# Side-chain preferences of an antibody Fv against a GyrI-like domain

A tryptophan on a helix marks the site where an antibody Fv is modelled against its target, a GyrI-like small molecule binding domain-containing protein. Tyrosines precede it along the helix, and a lysine, an aspartate and an arginine follow.

Target sequence: MTLHTFPKQKYVVFKHFGPSNEIPYTYGELWKVFDRGGYKIKVGMPEIEIVKSNMFGKEETAEYEMEIWLPVQ

Starting Fv: VH: QVQLVQSGAEVKKPGASVKVSCKASGYDFLGPLFHWVRQAPGQGLEWMGRIDPLLGFTKYAPRLQDRVTMTRDTSTSTVYMELSSLRSEDTAVYYCARERNGTLAYWGQGTTVTVSS VL: DVVMTQSPLSLPVTLGQPASISCKSSQSLLDKYGYIELNWFQQRPGQSPRRLIYEASKRSSGVPDRFSGSGSGTDFTLKISRVEAEDVGVYYCMQDLKFTDTFGQGTRLEIK

A model of the two together, with the target as the first chain:
Amino acid sequence: MTLHTFPKQKYVVFKHFGPSNEIPYTYGELWKVFDRGGYKIKVGMPEIEIVKSNMFGKEETAEYEMEIWLPVQ
Amino acid sequence: QVQLVQSGAEVKKPGASVKVSCKASGYDFLGPLFHWVRQAPGQGLEWMGRIDPLLGFTKYAPRLQDRVTMTRDTSTSTVYMELSSLRSEDTAVYYCARERNGTLAYWGQGTTVTVSS
Amino acid sequence: DVVMTQSPLSLPVTLGQPASISCKSSQSLLDKYGYIELNWFQQRPGQSPRRLIYEASKRSSGVPDRFSGSGSGTDFTLKISRVEAEDVGVYYCMQDLKFTDTFGQGTRLEIK
């Protein structure tokens, strides 16, 4: 395991609710919100997906939730 | 200014496939979604699907999902729509469109695809 | 799927007179972020569609102010205050709520 340090970066955070196979639909909706908000993606920085441990094993259920972090300029 | 330039007209036989390209310029390629919309002669507009240019995620119209594939090439700022198992009723003008303000603000010039025996 | 119904489907209008086009959706187009996901497009003969109105009432850049959109929930209207010769074409409403976009059937506007 190697320690990594990331530069300070702004993110817009969105929440997905529902089964994991619907995550692509959540991305489609959040792009509309992102564009309407005037945000621009920061090229070269990764998006981040965060899932809390209490969601493990629930990926195919309606109770599943996770966060999508998009890097912004 | 945003510009979407599509590939040229195609003539195909039933059972073949067609792949239409849409090259984007004048705006960041990554971010806002691309859509494909077709229009059969004398008919209204039919939404075919959309693609997320950053992640490649797609959503297709249920009627077409078994025959349509959308892809992108970030190095050339180009999106593609491929329709397989062509039938005469697939004869149409095929448009690409790009989202701005959450909806289809920019449209390509259209690509005529004719399917005839 | 959300069904979009336009009326009338054919709209002959005297030059200089107002025109009104109705669009009804099978469910509310208000999304969870507070946006109304109803859009209007114009397609002139032989041309690609052009967006006129987004979010039910917001005019796209370069669209003349004689075009206006209104409505909420499931009932929406596009109005042209004074029809000009260049307004000939087909007008479509479209919803883009959630997973699939759908167009209305179109309204053909003609000068009589």

All structures and binding outcomes here are computational estimates, and none has been measured. Binder residues carry the prefix H: (heavy chain) or L: (light chain) and are numbered sequentially along each chain. Target residues have no prefix.

At the start, H:L33, H:D52 and H:L54 surround the tryptophan, W31, while acidic light-chain residues pair with K32 and R36. Each variant is made from the baseline, the best design so far, and compared with it.

## 1. Position L:98

The first swap is K to Y at position L:98 in CDR-L3, where the lysine has no lasting contact with the target. The predicted effect on binding is neutral, and the baseline stands. The tyrosine also fails to engage the target, which probably explains the indifference.

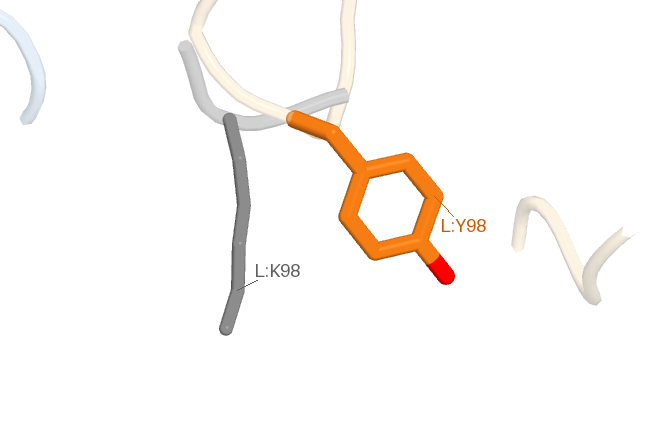
K to Y at L:98, old side chain gray and new orange, with no target residue (blue in other close-ups) near enough to draw. Here and below, any dashes link polar atoms that lie close in one sampled model; the text counts only contacts that most of the models share.

## 2. Positions H:50 and L:33

This variant combines R to K at position H:50 with Y to F at position L:33. The arginine grazes P24, Y25 and G28, and the tyrosine rests against V33. The pair appears binding-neutral in the prediction and is not kept. H:K50 makes no persistent contact, while L:F33 still meets V33, suggesting that this contact needs no hydroxyl.

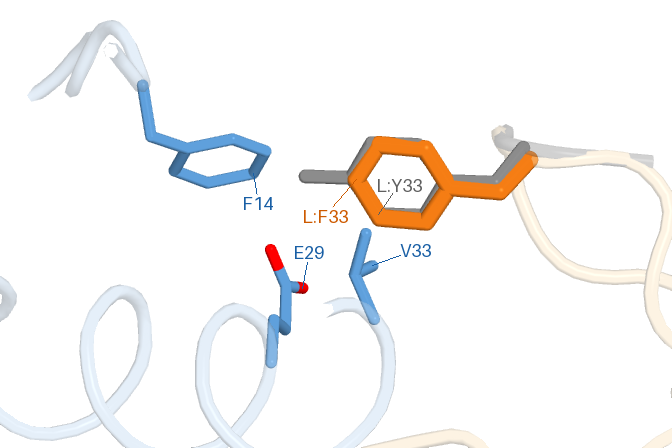
Y to F at L:33, with target F14, E29 and V33.

## 3. Position H:31

G to A at position H:31 adds a methyl group to a CDR-H1 residue that only brushes W31. Judged against the baseline, the computed effect is neutral, so glycine stays. The alanine sits against W31, but the added contact seems too small to matter.

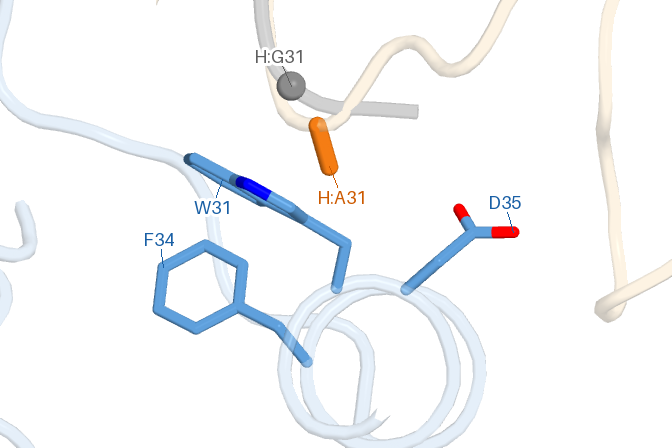
G to A at H:31, with target W31, F34 and D35.

## 4. Positions H:31 and H:102

G to F at position H:31 accompanies G to D at position H:102 in CDR-H3. The first glycine lightly touches W31, and the second K32, D35 and R36. Relative to the baseline, the swaps lower predicted affinity and are dropped. No reliable pose emerges. Crowding against the helix is plausible, though neither swap can be singled out.

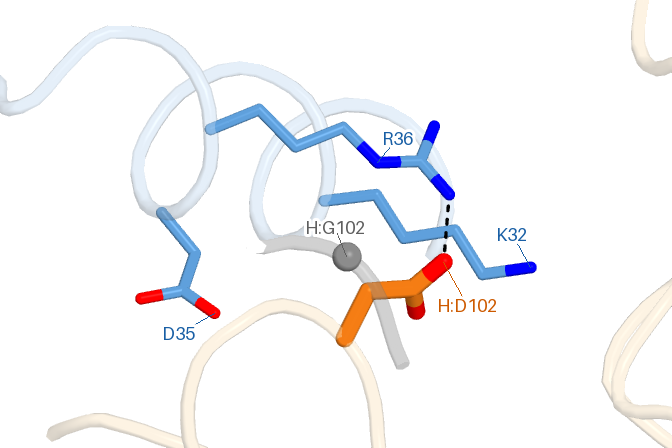
G to D at H:102, with target K32, D35 and R36.

## 5. Position L:99

F to Q at position L:99 replaces a CDR-L3 ring that lies against Y25. All told, the variant is predicted to bind more strongly, and it becomes the baseline. The glutamine hydrogen-bonds to the Y25 backbone and contacts G28. In CDR-H3, the backbones of H:N101 and H:G102 gain hydrogen bonds to R36 and D35, respectively. A polar side chain may suit this spot because G28, lacking a side chain, leaves the helix backbone accessible.

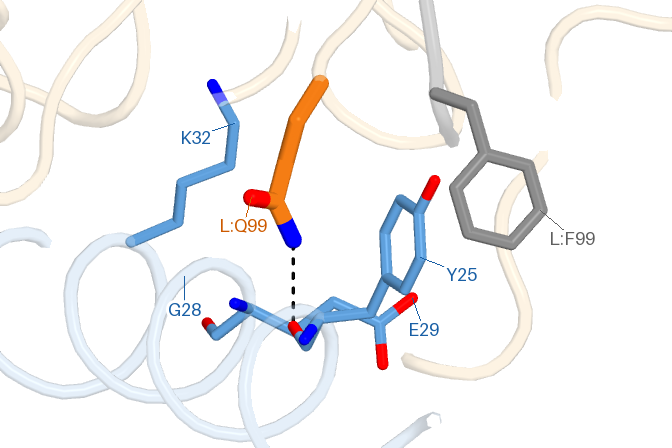
F to Q at L:99, with target Y25, G28, E29 and K32.

## 6. Positions H:57 and L:33

The swaps are F to R at position H:57, whose ring covers P24 and Y27, and Y to P at position L:33, whose ring meets E29 and V33. Their modelled effect on binding is detrimental, and neither is kept.

H:R57 retains P24 and forms a salt bridge with E49 but leaves Y27, while L:P33 disengages. The H:E99 salt bridge to K32 disappears, as do CDR-H3 backbone bonds to K32 and R36, and L:E37 comes near the like-charged E29. These costs apparently outweigh the new salt bridge.

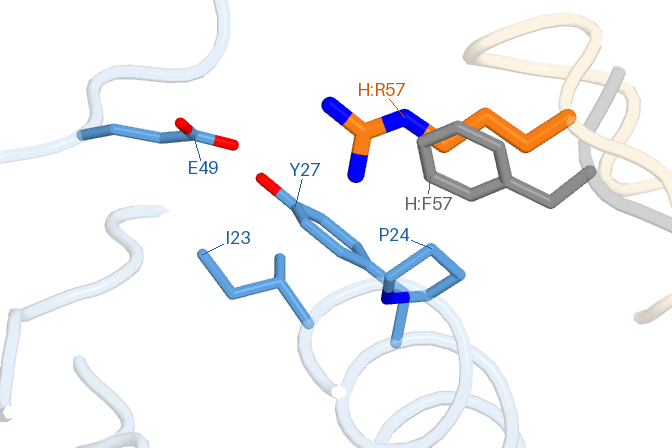
F to R at H:57, with target I23, P24, Y27 and E49.

## 7. Positions H:33 and H:102

L to S at position H:33 is paired with G to L at position H:102. H:L33 skims G28 and W31, and the glycine backbone hydrogen-bonds to K32 and D35. Taken together, the swaps appear to disfavor predicted binding strongly and are discarded. The complex cannot be modelled with confidence. A leucine may fit poorly where CDR-H3 runs so close to the helix, but the serine could also contribute.

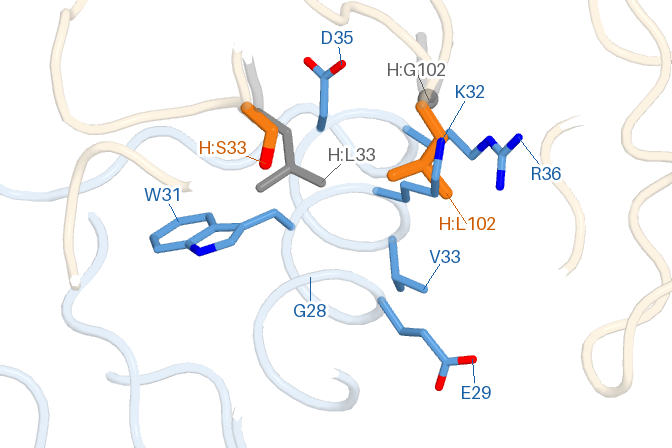
G to L at H:102 and L to S at H:33, with target residues including G28, W31, K32 and D35.

## 8. Position H:31

G to E at position H:31 puts an acid where glycine just reaches W31. The computed effect is a reduction in binding, so the baseline holds. The glutamate finds no stable partner, and H:N101 loses its backbone bond to R36. Since alanine is tolerated, the likely problem is greater size or an unpaired charge.

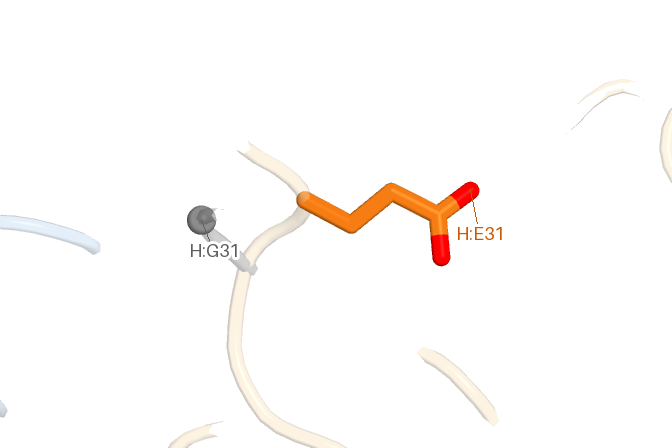
G to E at H:31, with no target residue near enough to draw.

## 9. Positions H:55 and H:99

This variant carries L to K at position H:55 and E to M at position H:99. The CDR-H2 leucine leans on Y27, and the CDR-H3 glutamate forms a salt bridge with K32. The swaps raise predicted affinity far above the baseline, and both are carried forward.

H:K55 keeps the Y27 contact and adds salt bridges to E47 and E49, while H:M99 lies across W31, K32 and D35. K32 now pairs with L:E37, H:L30 reaches I41, and the H:R100 backbone bonds to D35. The links from H:N101 to R36 and from L:K32 to E29 are lost.

Lysine plausibly offers hydrocarbon to the ring and charge to the acids, while methionine adds nonpolar contact at W31. Their separate contributions are unknown.

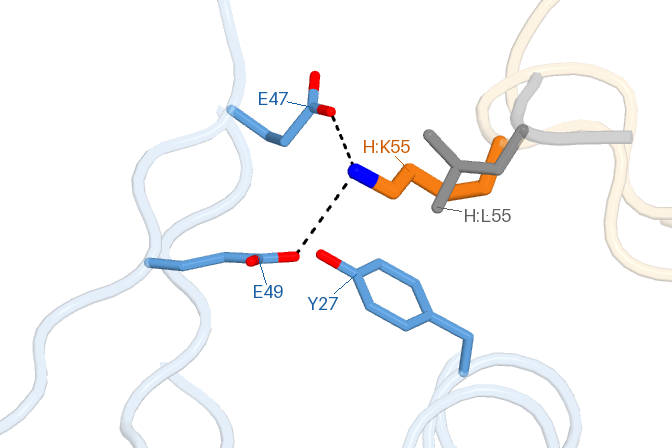
L to K at H:55, with target Y27, E47 and E49.

## 10. Positions H:100 and L:33

R to K at position H:100 joins Y to L at position L:33. The arginine bonds to D35 through its backbone, and the tyrosine touches V33. Overall, the variant is expected to bind about as well as the baseline and is not adopted. The D35 bond survives, as a backbone interaction often can, while L:L33 scarcely reaches V33. A new L:D96 backbone bond to K32 may offset the lost contacts of H:M99 with D35 and L:D31 with R36.

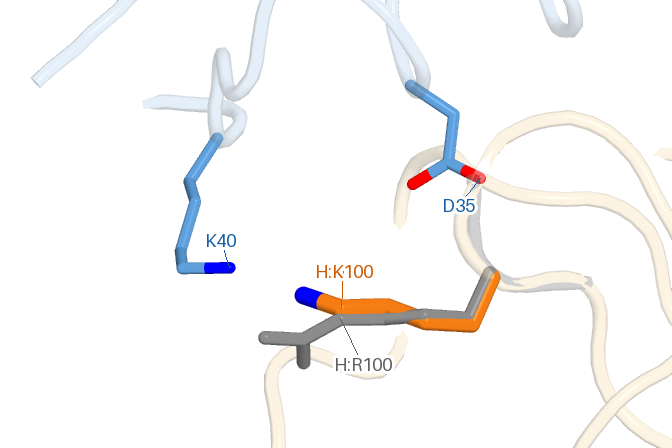
R to K at H:100, with target D35 and K40.

## 11. Positions H:32 and H:33

Adjacent CDR-H1 residues change: P to N at position H:32 and L to T at position H:33. The proline grazes W31 and D35, and the leucine presses on W31. The predicted effect on binding is favorable, and both swaps enter the baseline.

The new residues touch the target only lightly. L:D96 gains a backbone bond to K32, but hydrogen bonds from H:D52 to W31, H:R100 to D35 and H:G102 to K32 vanish. These contacts do not explain the gain.

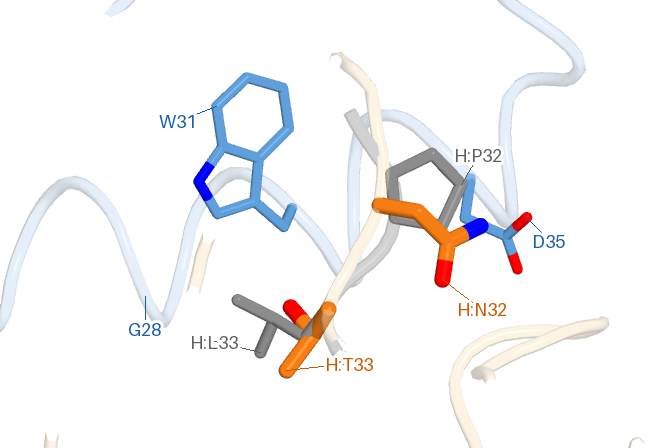
P to N at H:32 and L to T at H:33, with target G28, W31 and D35.

## 12. Positions H:55 and H:102

K to R at position H:55 comes with G to I at position H:102. The lysine engages Y27, E47 and E49, and the glycine backbone bonds to D35. In the model, the pair appears to disfavor binding and is set aside.

H:R55 keeps the salt bridges and adds a hydrogen bond to Y27. H:I102 holds D35 and presses against K32 and R36, which lose their salt bridges to L:D96 and L:E37, respectively. H:M99 also leaves D35. The bulky isoleucine may disturb this charged network, although its effect is not isolated.

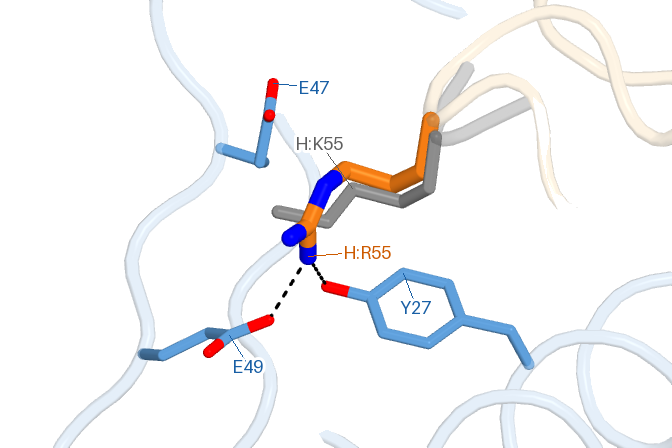
K to R at H:55, with target Y27, E47 and E49.

## 13. Positions H:55 and H:57

K to R at position H:55 now accompanies F to S at position H:57. The lysine spans Y27, E47 and E49, and the phenylalanine covers P24 and Y27. Against the baseline, the computed effect is a reduction in binding, and neither swap is retained.

The arginine again keeps the salt bridges and bonds to Y27, but H:S57 falls out of contact. L:Q99 releases Y25 and L:D96 loses its backbone bond to K32, while new contacts form at D35, R36 and I41. Loss of the ring would also fit variant 6, though the arginine may share the cost.

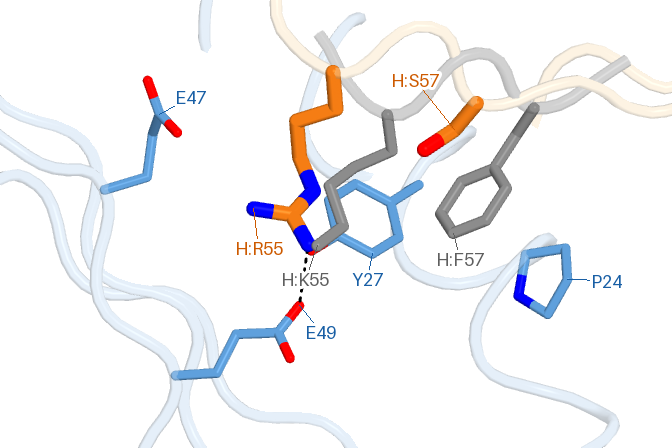
K to R at H:55 and F to S at H:57, with target P24, Y27, E47 and E49.

## 14. Position H:52

D to N at position H:52 removes the charge from a CDR-H2 residue lying against W31. The swap lowers predicted affinity, so aspartate stays. Asparagine makes the same contact, which leaves the loss unexplained. One possibility is that the negative charge helps organize the loop.

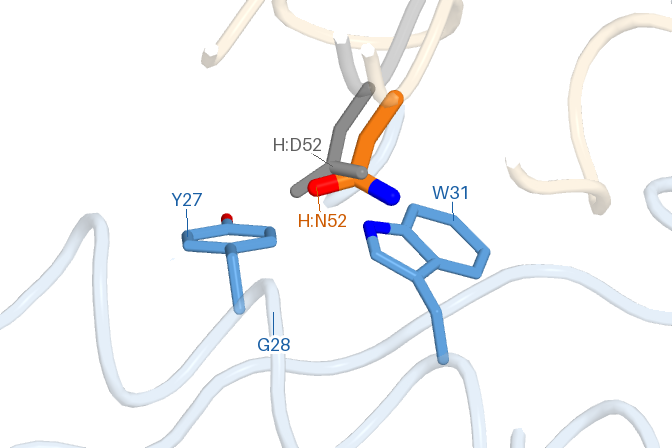
D to N at H:52, with target Y27, G28 and W31.

## 15. Position L:33

Y to P at position L:33, this time alone, removes the CDR-L1 ring that touches V33. All told, the variant is predicted to bind much like the baseline, which is unchanged. Proline makes no lasting contact, and L:D96 loses its salt bridge to K32. The V33 contact thus seems dispensable, pointing to H:R57 as the likelier liability in variant 6, albeit on a different baseline.

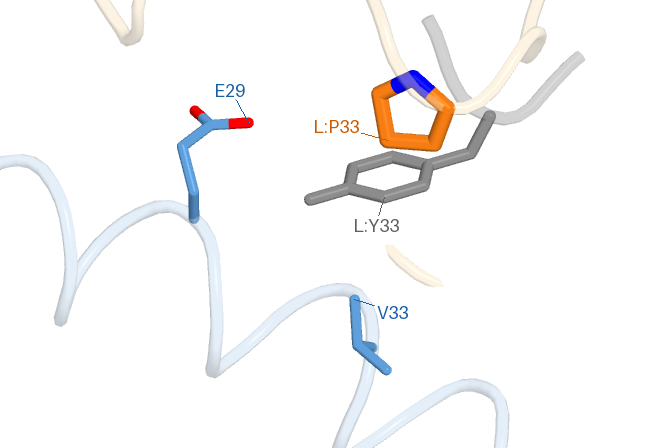
Y to P at L:33, with target E29 and V33.

## 16. Positions H:52 and L:99

D to E at position H:52 is combined with Q to E at position L:99. The aspartate contacts W31, while the glutamine lies along Y25, G28 and E29, bonding to E29 and the Y25 backbone. The modelled effect is neutral, and the pair is not kept.

H:E52 preserves the charge and adds a hydrogen bond to W31. L:E99 keeps only its packing against Y25, L:K32 pairs with E29, and L:Y33 leaves V33. Gains and losses may cancel.

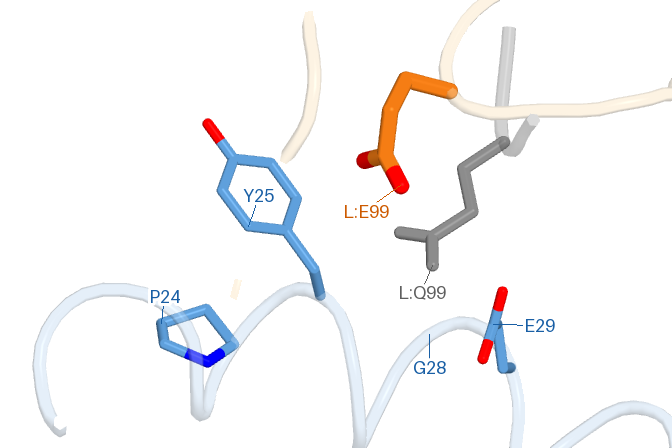
Q to E at L:99, with target P24, Y25, G28 and E29.

## 17. Positions H:54 and L:35

The swaps are L to I at position H:54, which contacts W31 and E47, and Y to M at position L:35, which lies against R36. Together they appear to disfavor binding sharply in the prediction, and both are dropped.

Those contacts persist, H:I54 adds I41, and H:D52 bonds to W31, so the contacts do not account for the loss. Methionine cannot reproduce an aromatic ring's stacking with arginine, and isoleucine's branching may strain CDR-H2, but either explanation is tentative.

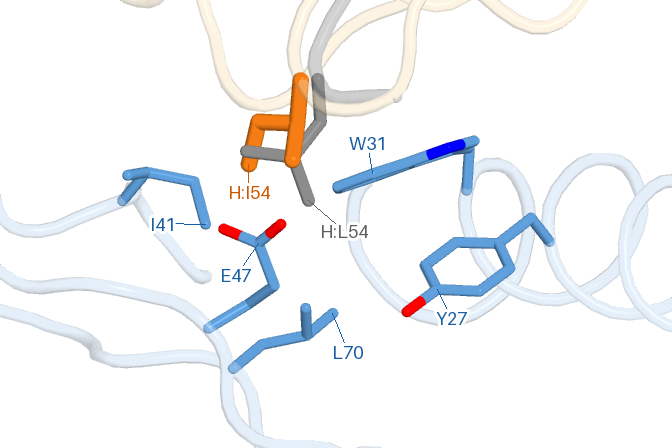
L to I at H:54, with target Y27, W31, I41, E47 and L70.

## 18. Positions H:50 and H:102

R to K at position H:50 accompanies G to A at position H:102. The arginine brushes G28, and the glycine backbone bonds to D35. Judged against the baseline, the computed effect is neutral, and neither swap is adopted. H:K50 still brushes G28, while H:A102 keeps the D35 bond and meets K32 and R36. The L:Y33 contact with V33 and the L:D96 salt bridge to K32 are lost. A methyl group apparently fits at H:102 without net benefit.

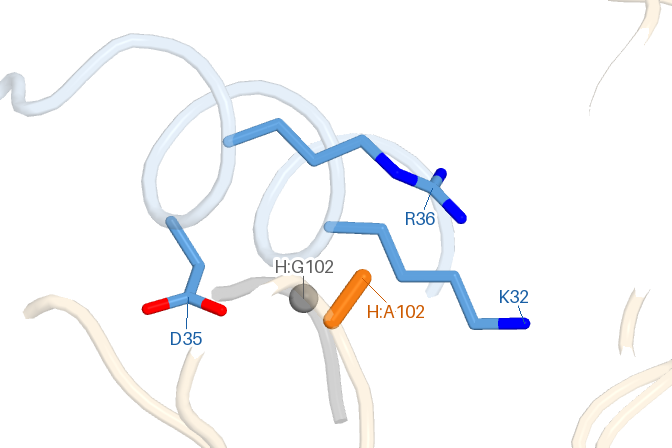
G to A at H:102, with target K32, D35 and R36.

## The resulting design and what the target favors

The best design is variant 11, predicted to bind far more strongly than the start. It carries L:Q99, H:K55, H:M99, H:N32 and H:T33.

Final sequence: VH: QVQLVQSGAEVKKPGASVKVSCKASGYDFLGNTFHWVRQAPGQGLEWMGRIDPLKGFTKYAPRLQDRVTMTRDTSTSTVYMELSSLRSEDTAVYYCARMRNGTLAYWGQGTTVTVSS VL: DVVMTQSPLSLPVTLGQPASISCKSSQSLLDKYGYIELNWFQQRPGQSPRRLIYEASKRSSGVPDRFSGSGSGTDFTLKISRVEAEDVGVYYCMQDLKQTDTFGQGTRLEIK

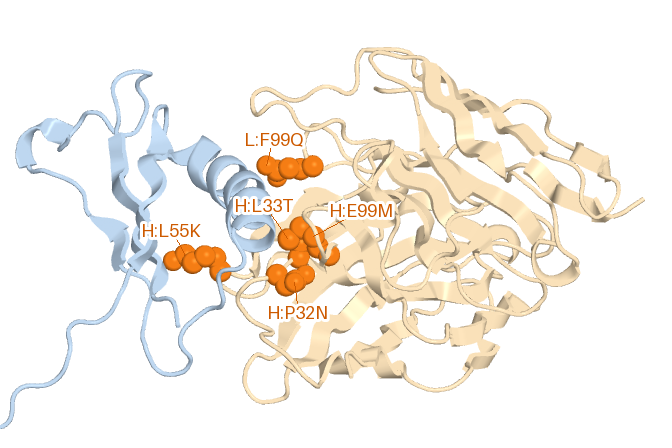
The final complex, with the target pale blue, the binder pale orange and side chains that differ from the start as orange spheres.

The predictions favor nonpolar contact around W31 and Y27, bordered by complementary charges. In the heavy chain, this means leucine at H:54, methionine at H:99 and an acid at H:52 against W31, an aromatic ring at H:57 over P24 and Y27, and lysine at H:55 reaching E47 and E49. H:K55 and H:M99 are supported only as a pair, as are H:N32 and H:T33. The backbone at H:101 and H:102 holds D35, and small residues are preferred at H:102 and H:31.

In the light chain, the models favor glutamine over phenylalanine at L:99, beside the helix backbone. Acids at L:37, L:55 and L:96 meet K32 and R36, although none is varied here. L:33, L:98 and conservative swaps at H:50 and H:100 appear tolerant.

The predictions argue against glutamate at H:31 and asparagine at H:52. With less certainty, because the evidence comes from paired swaps, they also disfavor bulky or acidic residues at H:102, removal of the H:57 ring, arginine at H:55, and the combination of H:I54 with L:M35.